The target was the putative ubiquitin thioesterase otu1 of Schizosaccharomyces pombe.

Target sequence: MSSLRLRLKYENQSAVETVEANATVGSFLDLVAAKFSLPRNSIALKFGFPPQDIPLVNSDVPLSTLVSSGQQILVLKNAATSFSTNEPAKPPIPNAATKPTFPPQTEISNPPAVSHQSKNTSQDPPYVSTPIGDIALRVMPDDNSCLFRALSKPLGFSPYELREIVANQVLSNPDIYSTAILGKPSIEYASWIRKETSWGGYIELSILSSHFGVEICSVDVKTGRVDSYNPQPATGQRTYIVYSGIHYDLAALAAVLWDTDVDVVLFDASDVTITPYVQQLASLLKNMHYYTDTASFSIRCTICGTGLVGEKDATAHALATGHTQFGEY

Starting nanobody, numbered sequentially along the chain: DVQLVESGGGLVQPGGSLRLSCAASGFTFSYNTVGWFRQAPGKEREFIGAISYEGYSTYYAVSEKGRFTISRDNSKNTLYLQMNSLRPEDTAVYYCAKDQGTSYEVRSPRAYDYWGQGTLVTVSS

Predicted complex (target, then binder):
């Protein structure tokens, strides 16, 4: 059974709600009204980055067609909220001056024929065979930059440069990236995300997708759910990352399984066949228990969704991320 | 013209220590993971260690953990390798390398697009 895990934010209150994937906009609105003790007709809902209205007029529409799991839903109380009319958030003019200049990467200057001298493992990466070739998992180092490292090859920039792009977008667009959205002032968020110790999440995915015009699809290992970050404007390209509960890896079409230099990591966004192949990979990974079981977490960060165990984890997370809002897991 | 120049190699007694340096130029050093590899005669190139662009993450080959310390000074564009308790098996040419910025794995030579010419370390009684 599929579900959506959503972060609800109403003024200084926040909550994580899990709803069935087939929940309607209307049933969700009823849940929100009950949760925050608000008159149903006074509620406006916004999602995404930049925040966009959830249309409330079509209450029978499945919520999953409008929002993705892990997204923050802003709950607003307005007097006599309009039934169909809302003031859409205007996207800011893209800041073209933030792209770092980086020399073109060339082939390595020394022969690639050598193998690893560390003989700890010699296994192939996890992969599934498909009619178009092998869809393989490219495992990122276990560090706090895994999201940025997974996106480095598809987007063409180092983790350092990707963090800088996010920071610059946040600083250039403070009306969009307000304290309500970020959980801290935009200046503090930008300084925080520049740190190597700061984990990226959905805010960073949304910003990078829009900045590069590349759809980013996050495929959850445990559930198989695809969460799509859709750019505006779009280049028509899509990349796939694989989410295991606390870690991001990259899905690639591996022309040569042991040679990541020839991976295909960008796909035509109109190609409907690739997503099912990556979901097959996620299913393989699920059977290998390649995910973190979050049932043991007692709390979670309500800003980034990270699962935590106890007060020591929460303190460490706050020090590393600047996130200080925690809720029941 | 990316350049990486290793120095500090030489002859050392078993049990001794040696500090290697790698001077980097022609790129923004603080954007990149940088690493040390070595190659003994007749053997394949072996990963020693790598350090992330701010230095918060370090990675070591299992066999070298505890004896070698990798560090960097971004203000001097220099990578260091402190080697202690040296053994005759550590005799090799030592190379520093710059990652390509978009690599998936820091322990693989394929993750690195530019290499120094190497500095010879000989451990012999």
């Amino acid at each position: 059974m599929s579900s959506l895990r959503l972060r609800l934010k109403y003024e200084n209150q926040s909550a994580v709600e899990t709803v069935e994937a087939n929940a309607t906009v209307g049933s969700f609105l009823d849940l929100v009204a009950a949760k925050f003790s608000l008159p149903r007709n006074s509620i406006a809902l916004k999602f995404g980055f930049p925040p966009q209205d959830i249309p409330l007029v079509n209450s029978d529409v499945p919520l999953s067609t409008l929002v993705s799991s892990g997204q923050q839903i802003l709950v607003l109380k307005n007097a006599a909220t309009s039934f169909s009319t809302n003031e859409p958030a205007k996207p800011p003019i893209p800041n073209a001056a933030t792209k770092p200049t980086f020399p073109p990467q060339t082939e390595i200057s020394n022969p690639p024929a050598v193998s690893h001298q560390s003989k700890n493992t010699s296994q192939d990466p996890p992969y599934v065979s498909t009619p178009i070739g092998d869809i393989a998992l490219r495992v990122m180092p276990d560090d706090n930059s895994c999201l940025f490292r997974a996106l480095s090859k598809p987007l063409g920039f180092s983790p350092y440069e990707l963090r800088e792009i996010v920071a610059n977008q946040v600083l250039s667009n403070p009306d969009i990236y307000s304290t309500a959205i970020l959980g801290k002032p935009s200046i503090e968020y930008a300084s925080w995300i520049r740190k190597e110790t700061s984990w990226g999440g959905y805010i960073e995915l949304s910003i990078l997708s829009s900045h590069f015009g590349v759809e980013i699809c996050s495929v959850d290992v445990k559930t198989g759910r695809v969460d799509s970050y859709n750019p505006q404007p779009a280049t028509g390209q899509r990349t796939y990352i694989v989410y295991s509960g606390i870690h991001y890896d990259l899905a690639a079409l591996a022309a040569v399984l042991w040679d990541t230099d020839v991976d295909v990591v960008l796909f035509d966004a109109s190609d409907v066949t690739i997503t099912p192949y990556v979901q097959q990979l996620a299913s393989l990974l699920k059977n290998m228990h390649y995910y973190t079981d979050t049932a043991s977490f007692s709390i979670r960060c309500t800003i980034c969704g990270t699962g935590l165990v106890g007060e020591k984890d929460a303190t460490a997370h706050a020090l590393a991320t600047g996130h200080t809002q925690f809720g029941e897991y | 013209d990316v350049q990486l120049v290793e120095s500090g190699g030489g002859l050392v007694q078993p049990g001794g220590s040696l500090r290697l340096s790698c001077a980097a130029s022609g790129f923004t050093f603080s954007y990149n993971t940088v690493g040390w590899f070595r190659q003994a005669p007749g053997k394949e190139r072996e990963f020693i260690g790598a350090i992330s662009y701010e230095g918060y993450s370090t990675y070591y080959a299992v066999s070298e953990k505890g004896r070698f310390t990798i560090s960097r000074d971004n203000s001097k564009n220099t990578l260091y390798l402190q080697m202690n308790s040296l053994r005759p098996e550590d005799t090799a040419v030592y190379y520093c390398a710059k990652d390509q910025g978009t690599s998936y794995e820091v322990r693989s030579p394929r993750a690195y697009d530019y290499w120094g010419q190497g500095t010879l370390v000989t451990v012999s009684s």

All structures and binding effects described here were computed, and none is an experimental measurement.

The first candidate had glutamine in place of Thr102, a CDR3 residue that rested against the target's Ser152, Gly156 and Phe157. The mutation was expected to lower affinity sharply relative to the starting design, which remained the reference. No reliable binding pose emerged, possibly because the long, flexible glutamine fitted this patch less well than the compact threonine.

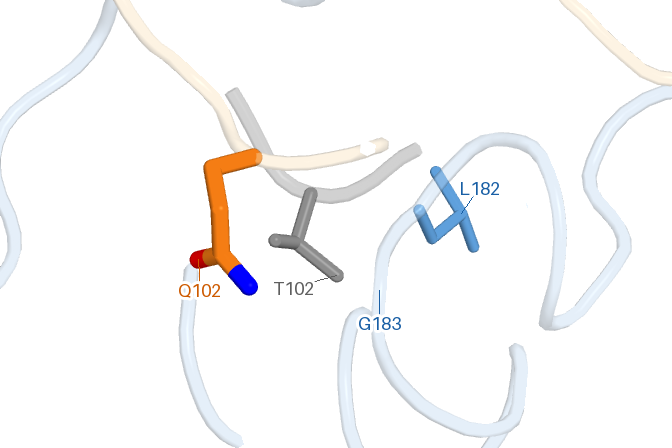
Glutamine in place of Thr102, with the old side chain in gray, the new one in orange and the target's Leu182 and Gly183 in blue. Each close-up shows one of several predicted models, with close polar atoms joined by dashes; the text counts only contacts that most of the models share.

The second candidate had isoleucine in place of Tyr31, which lay in CDR1 against the target's Tyr160. Relative to the reference, predicted binding deteriorated greatly. The nanobody could not be placed with confidence, suggesting that a branched aliphatic group was a poor substitute for a flat ring here.

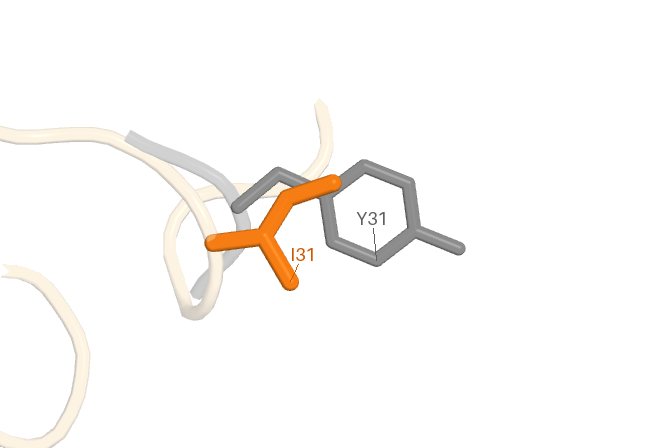
Isoleucine in place of Tyr31, with no target residue near enough to be drawn.

The next candidate altered the same contact with the target's Tyr160, using asparagine in place of Tyr31. This variant was predicted to bind far more weakly than the reference. It too lacked a trustworthy pose. Neither a hydrophobic nor a polar replacement had served, which pointed to the ring as the likely missing feature.

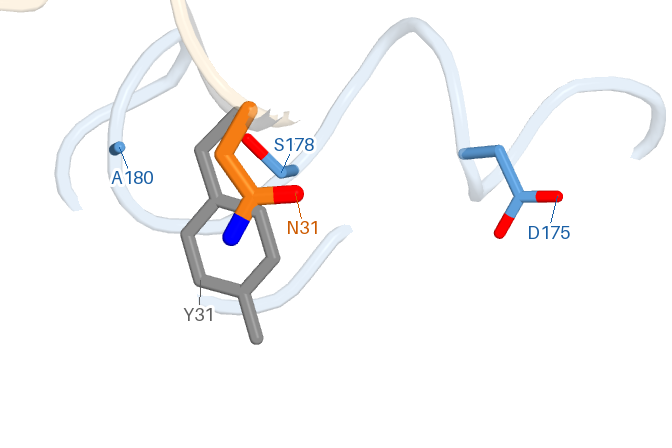
Asparagine in place of Tyr31, with the target's Asp175, Ser178 and Ala180.

Another candidate put histidine in place of Tyr31, again opposite the target's Tyr160. Grafting it onto the reference improved the modelled grip, and this design became the new reference. His31 lay against the target's Tyr160 and also hydrogen-bonded to it. The pose shifted, and the backbone of the binder's Tyr56 gained a hydrogen bond to the target's Glu196. A smaller, polar ring may have preserved the aromatic contact while letting the nanobody settle more favorably.

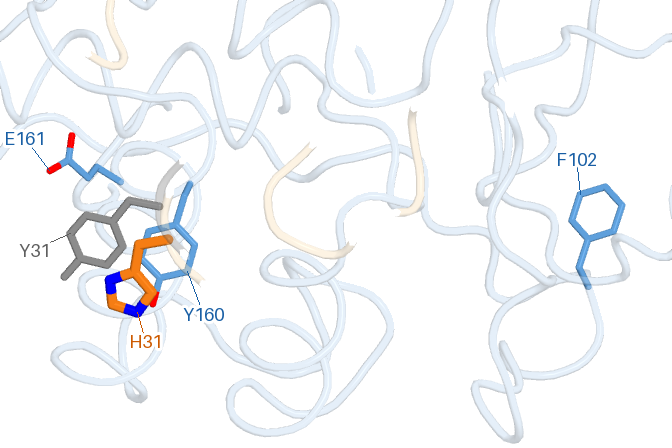
Histidine in place of Tyr31, with the target's Phe102, Tyr160 and Glu161.

The fifth candidate combined isoleucine in place of Tyr53 in CDR2 with tyrosine in place of Arg110 in CDR3. Tyr53 had touched the target's Tyr160 and Glu196, while Arg110 had formed salt bridges with its Asp259 and Asp261. Together the mutations were expected to reduce affinity severely. The complex had no dependable arrangement. Losing the aromatic contact or the charge pairing could have been responsible, but the two effects could not be separated.

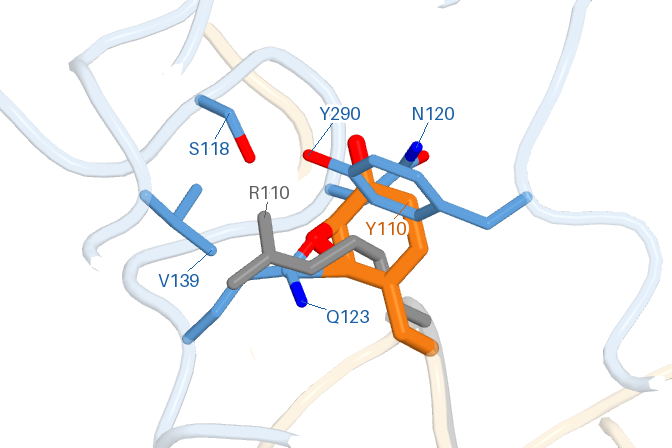
Tyrosine in place of Arg110, with the target's Ser118, Asn120, Gln123, Val139 and Tyr290.

The next carried tyrosine in place of His31 and lysine in place of Gln100. His31 had touched and hydrogen-bonded to the target's Tyr160, whereas Gln100 in CDR3 had no persistent partner. Compared with the reference, computed binding worsened. Tyr31 kept the ring contact without the hydrogen bond, and Lys100 formed a salt bridge with the target's Asp261. The pose moved, and the binder lost its Tyr56 backbone bond to target Glu196, its Tyr59 contact with target Pro141 and its Tyr104 hydrogen bond to target Asp263. The new salt bridge apparently did not offset these losses.

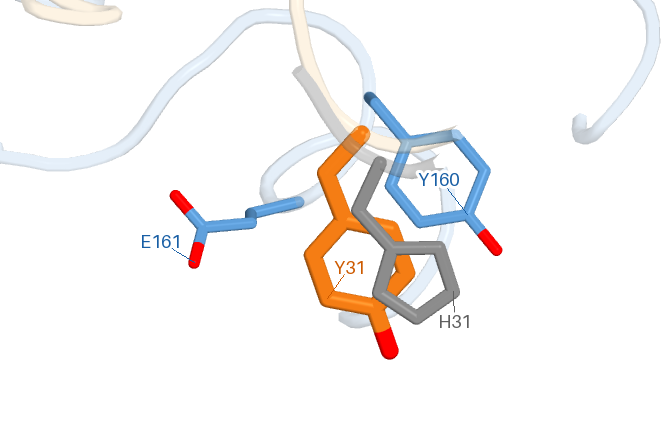
Tyrosine in place of His31, with the target's Tyr160 and Glu161.

The seventh candidate had tryptophan in place of Thr58, a CDR2 residue with no lasting target contact in the reference. Its predicted binding was much weaker than that of the reference. No credible pose was found, so contacts offered no explanation, although the bulky indole may have crowded the interface or disturbed the loop.

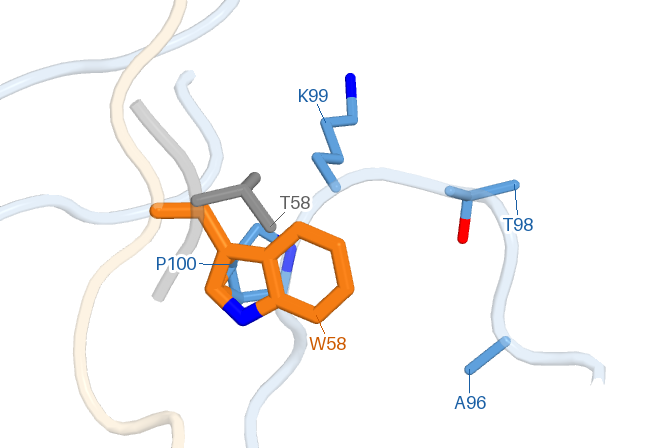
Tryptophan in place of Thr58, with the target's Ala96, Thr98, Lys99 and Pro100.

Two CDR3 mutations followed together, arginine in place of Gln100 and phenylalanine in place of Val106. Neither original residue had touched the target consistently. Adding the pair greatly tightened the predicted grip, and both joined His31 in the new reference. Phe106 lay against the target's Pro141, while Arg100 found no stable partner. Aromatic rings often pack well on proline, making that contact a plausible contributor, but neither mutation was tested alone.

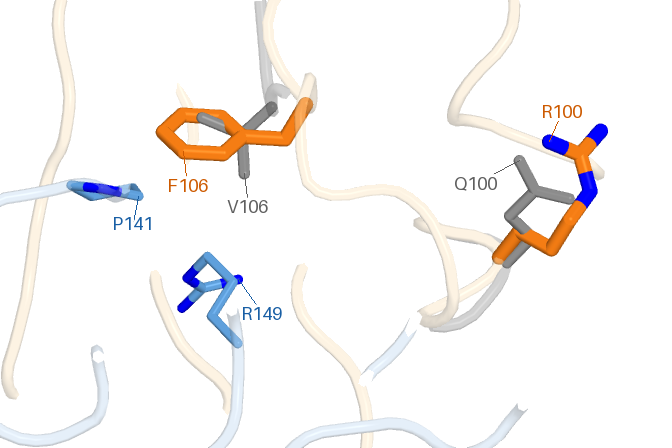
Phenylalanine in place of Val106 and arginine in place of Gln100, with the target's Pro141 and Arg149.

The ninth candidate had serine in place of Tyr56. This CDR2 tyrosine had leaned on the target's Glu196 and Thr197, with a backbone hydrogen bond to the glutamate. The mutation was expected to leave affinity about intact, and the reference kept tyrosine. Ser56 retained the contact and backbone bond with target Glu196 and added a side-chain hydrogen bond to it. Elsewhere in the binder, the Gly55 backbone bonded to the same glutamate, Ser57 met target Asp143, and Lys65 bonded to the backbone of target Val67. These gains may have balanced the loss of the ring.

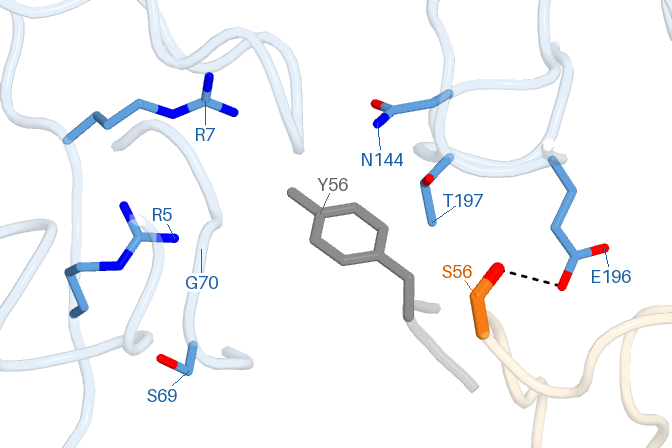
Serine in place of Tyr56, with target residues including Arg5, Ser69, Gly70, Glu196 and Thr197.

Next came serine in place of Thr33, a CDR1 residue without a regular target partner. Relative to the reference, modelled binding persisted essentially unchanged, and the mutation was not carried forward. Ser33 did not engage the target either. Some CDR2 contacts were rearranged, but the threonine's methyl group seemed to matter little.

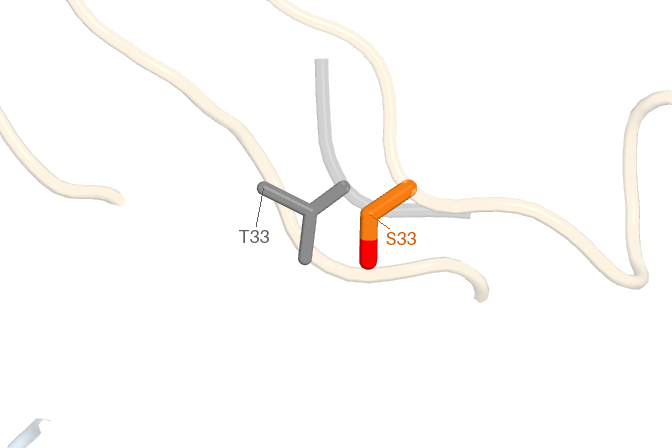
Serine in place of Thr33, with no target residue close enough to be shown.

The eleventh candidate put aspartate in place of Thr33, at the same unengaged position. This variant was predicted to bind more strongly than the reference and replaced it. Asp33 formed a salt bridge with the target's Arg149, although the backbones of the binder's Tyr53 and Tyr56 lost hydrogen bonds to target Glu196. Since neutral serine had made no clear difference, the negative charge probably accounted for the gain.

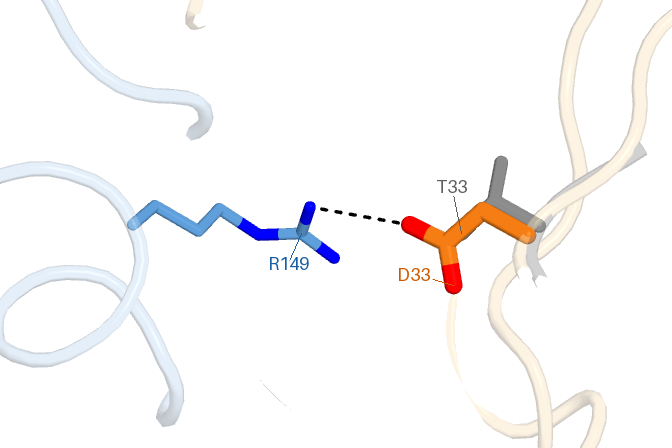
Aspartate in place of Thr33, with the target's Arg149.

The following candidate had asparagine in place of Gly55 in CDR2 and tyrosine in place of Gly101 in CDR3. Gly55 had only grazed the target's Glu196, while the Gly101 backbone had hydrogen-bonded to its Ser152. Grafting both onto the reference drastically loosened the computed grip. The nanobody's placement became uncertain. Either loop may have needed glycine's small size or backbone freedom, though the pair did not reveal which.

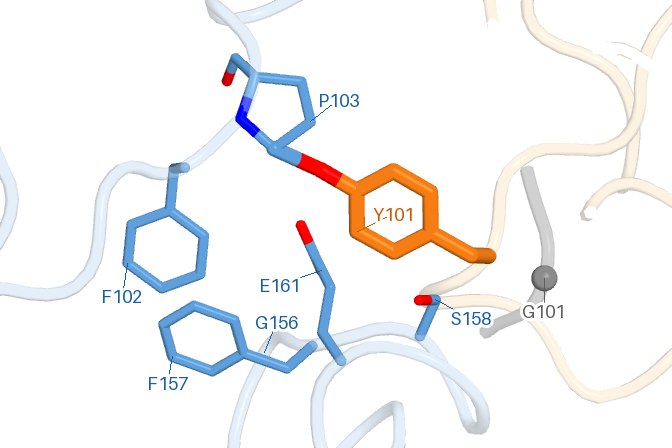
Tyrosine in place of Gly101, with target residues including Gly156, Phe157, Ser158 and Glu161.

Tyrosine in place of His31 was then tried alone, replacing the ring that touched and hydrogen-bonded to the target's Tyr160. It was expected to lower affinity slightly, so histidine stayed. This time Tyr31 kept both interactions, and the binder gained contacts from Phe47 to target Glu107 and from Val62 to target Pro104 and Gln105. The contacts therefore did not explain histidine's small advantage.

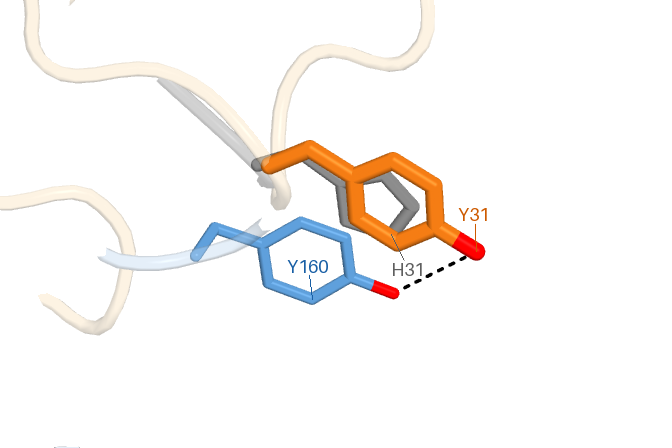
Tyrosine in place of His31, with the target's Tyr160.

A further candidate had histidine in place of Thr102, which now sat against the target's Gly156 and Phe157. Measured against the reference in the same predictions, binding declined. His102 touched both residues and the target's Ser152, but the pose shifted. The binder's Tyr56 and Ser57 picked up contacts around target Pro111 and Val114, while its framework Lys65 lost touch with target Thr65. As with glutamine, a longer side chain seemed to suit this site less well than threonine.

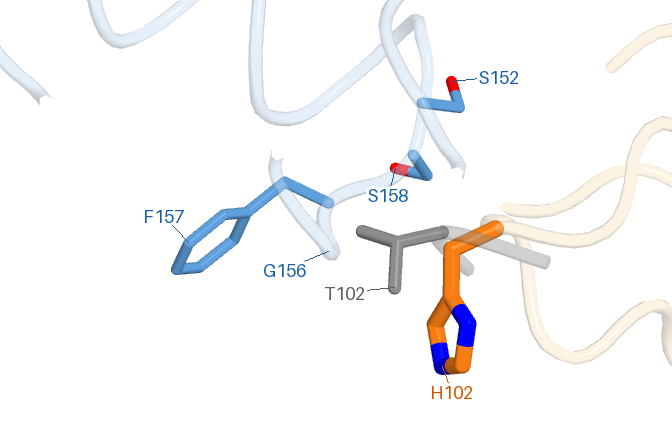
Histidine in place of Thr102, with the target's Ser152, Gly156, Phe157 and Ser158.

The best design overall was the eleventh candidate, which was predicted to bind far better than the start and had a confidently modelled interface. It carried histidine in place of Tyr31, aspartate in place of Thr33, arginine in place of Gln100 and phenylalanine in place of Val106.

Final sequence: DVQLVESGGGLVQPGGSLRLSCAASGFTFSHNDVGWFRQAPGKEREFIGAISYEGYSTYYAVSEKGRFTISRDNSKNTLYLQMNSLRPEDTAVYYCAKDRGTSYEFRSPRAYDYWGQGTLVTVSS

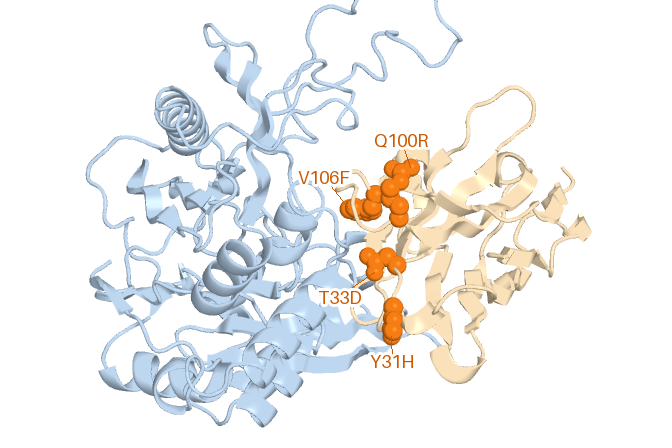
The whole final complex, with the target in pale blue, the binder in pale orange and the side chains that differ from the start as orange spheres.

Overall, the predictions favored aromatic contacts supported by complementary charges. In CDR1 this meant a ring at position 31, preferably histidine, against the target's Tyr160, and aspartate at 33 facing its Arg149. In CDR3 they favored compact threonine at 102 and the combination of Arg100 and Phe106, with the phenyl ring on the target's Pro141. The best binder also kept Tyr53 against target Tyr160 and Glu196, and Arg110 paired with target Asp259 and Asp261. Its Tyr59 hydrogen-bonded to target Asp143, and its Tyr104 nestled among target Arg138, Met140, Lys153, Leu250 and Thr260 while bonding to Asp263, though neither tyrosine was varied. Binder position 56 accepted either tyrosine or serine.

The predictions disfavored isoleucine or asparagine at binder position 31, glutamine or histidine at 102, and tryptophan at 58, where threonine bonded to the target's Ser68 and Ser69 in the final complex. They also argued against replacing the binder's Tyr53 and Arg110 together, or its Gly55 and Gly101 together.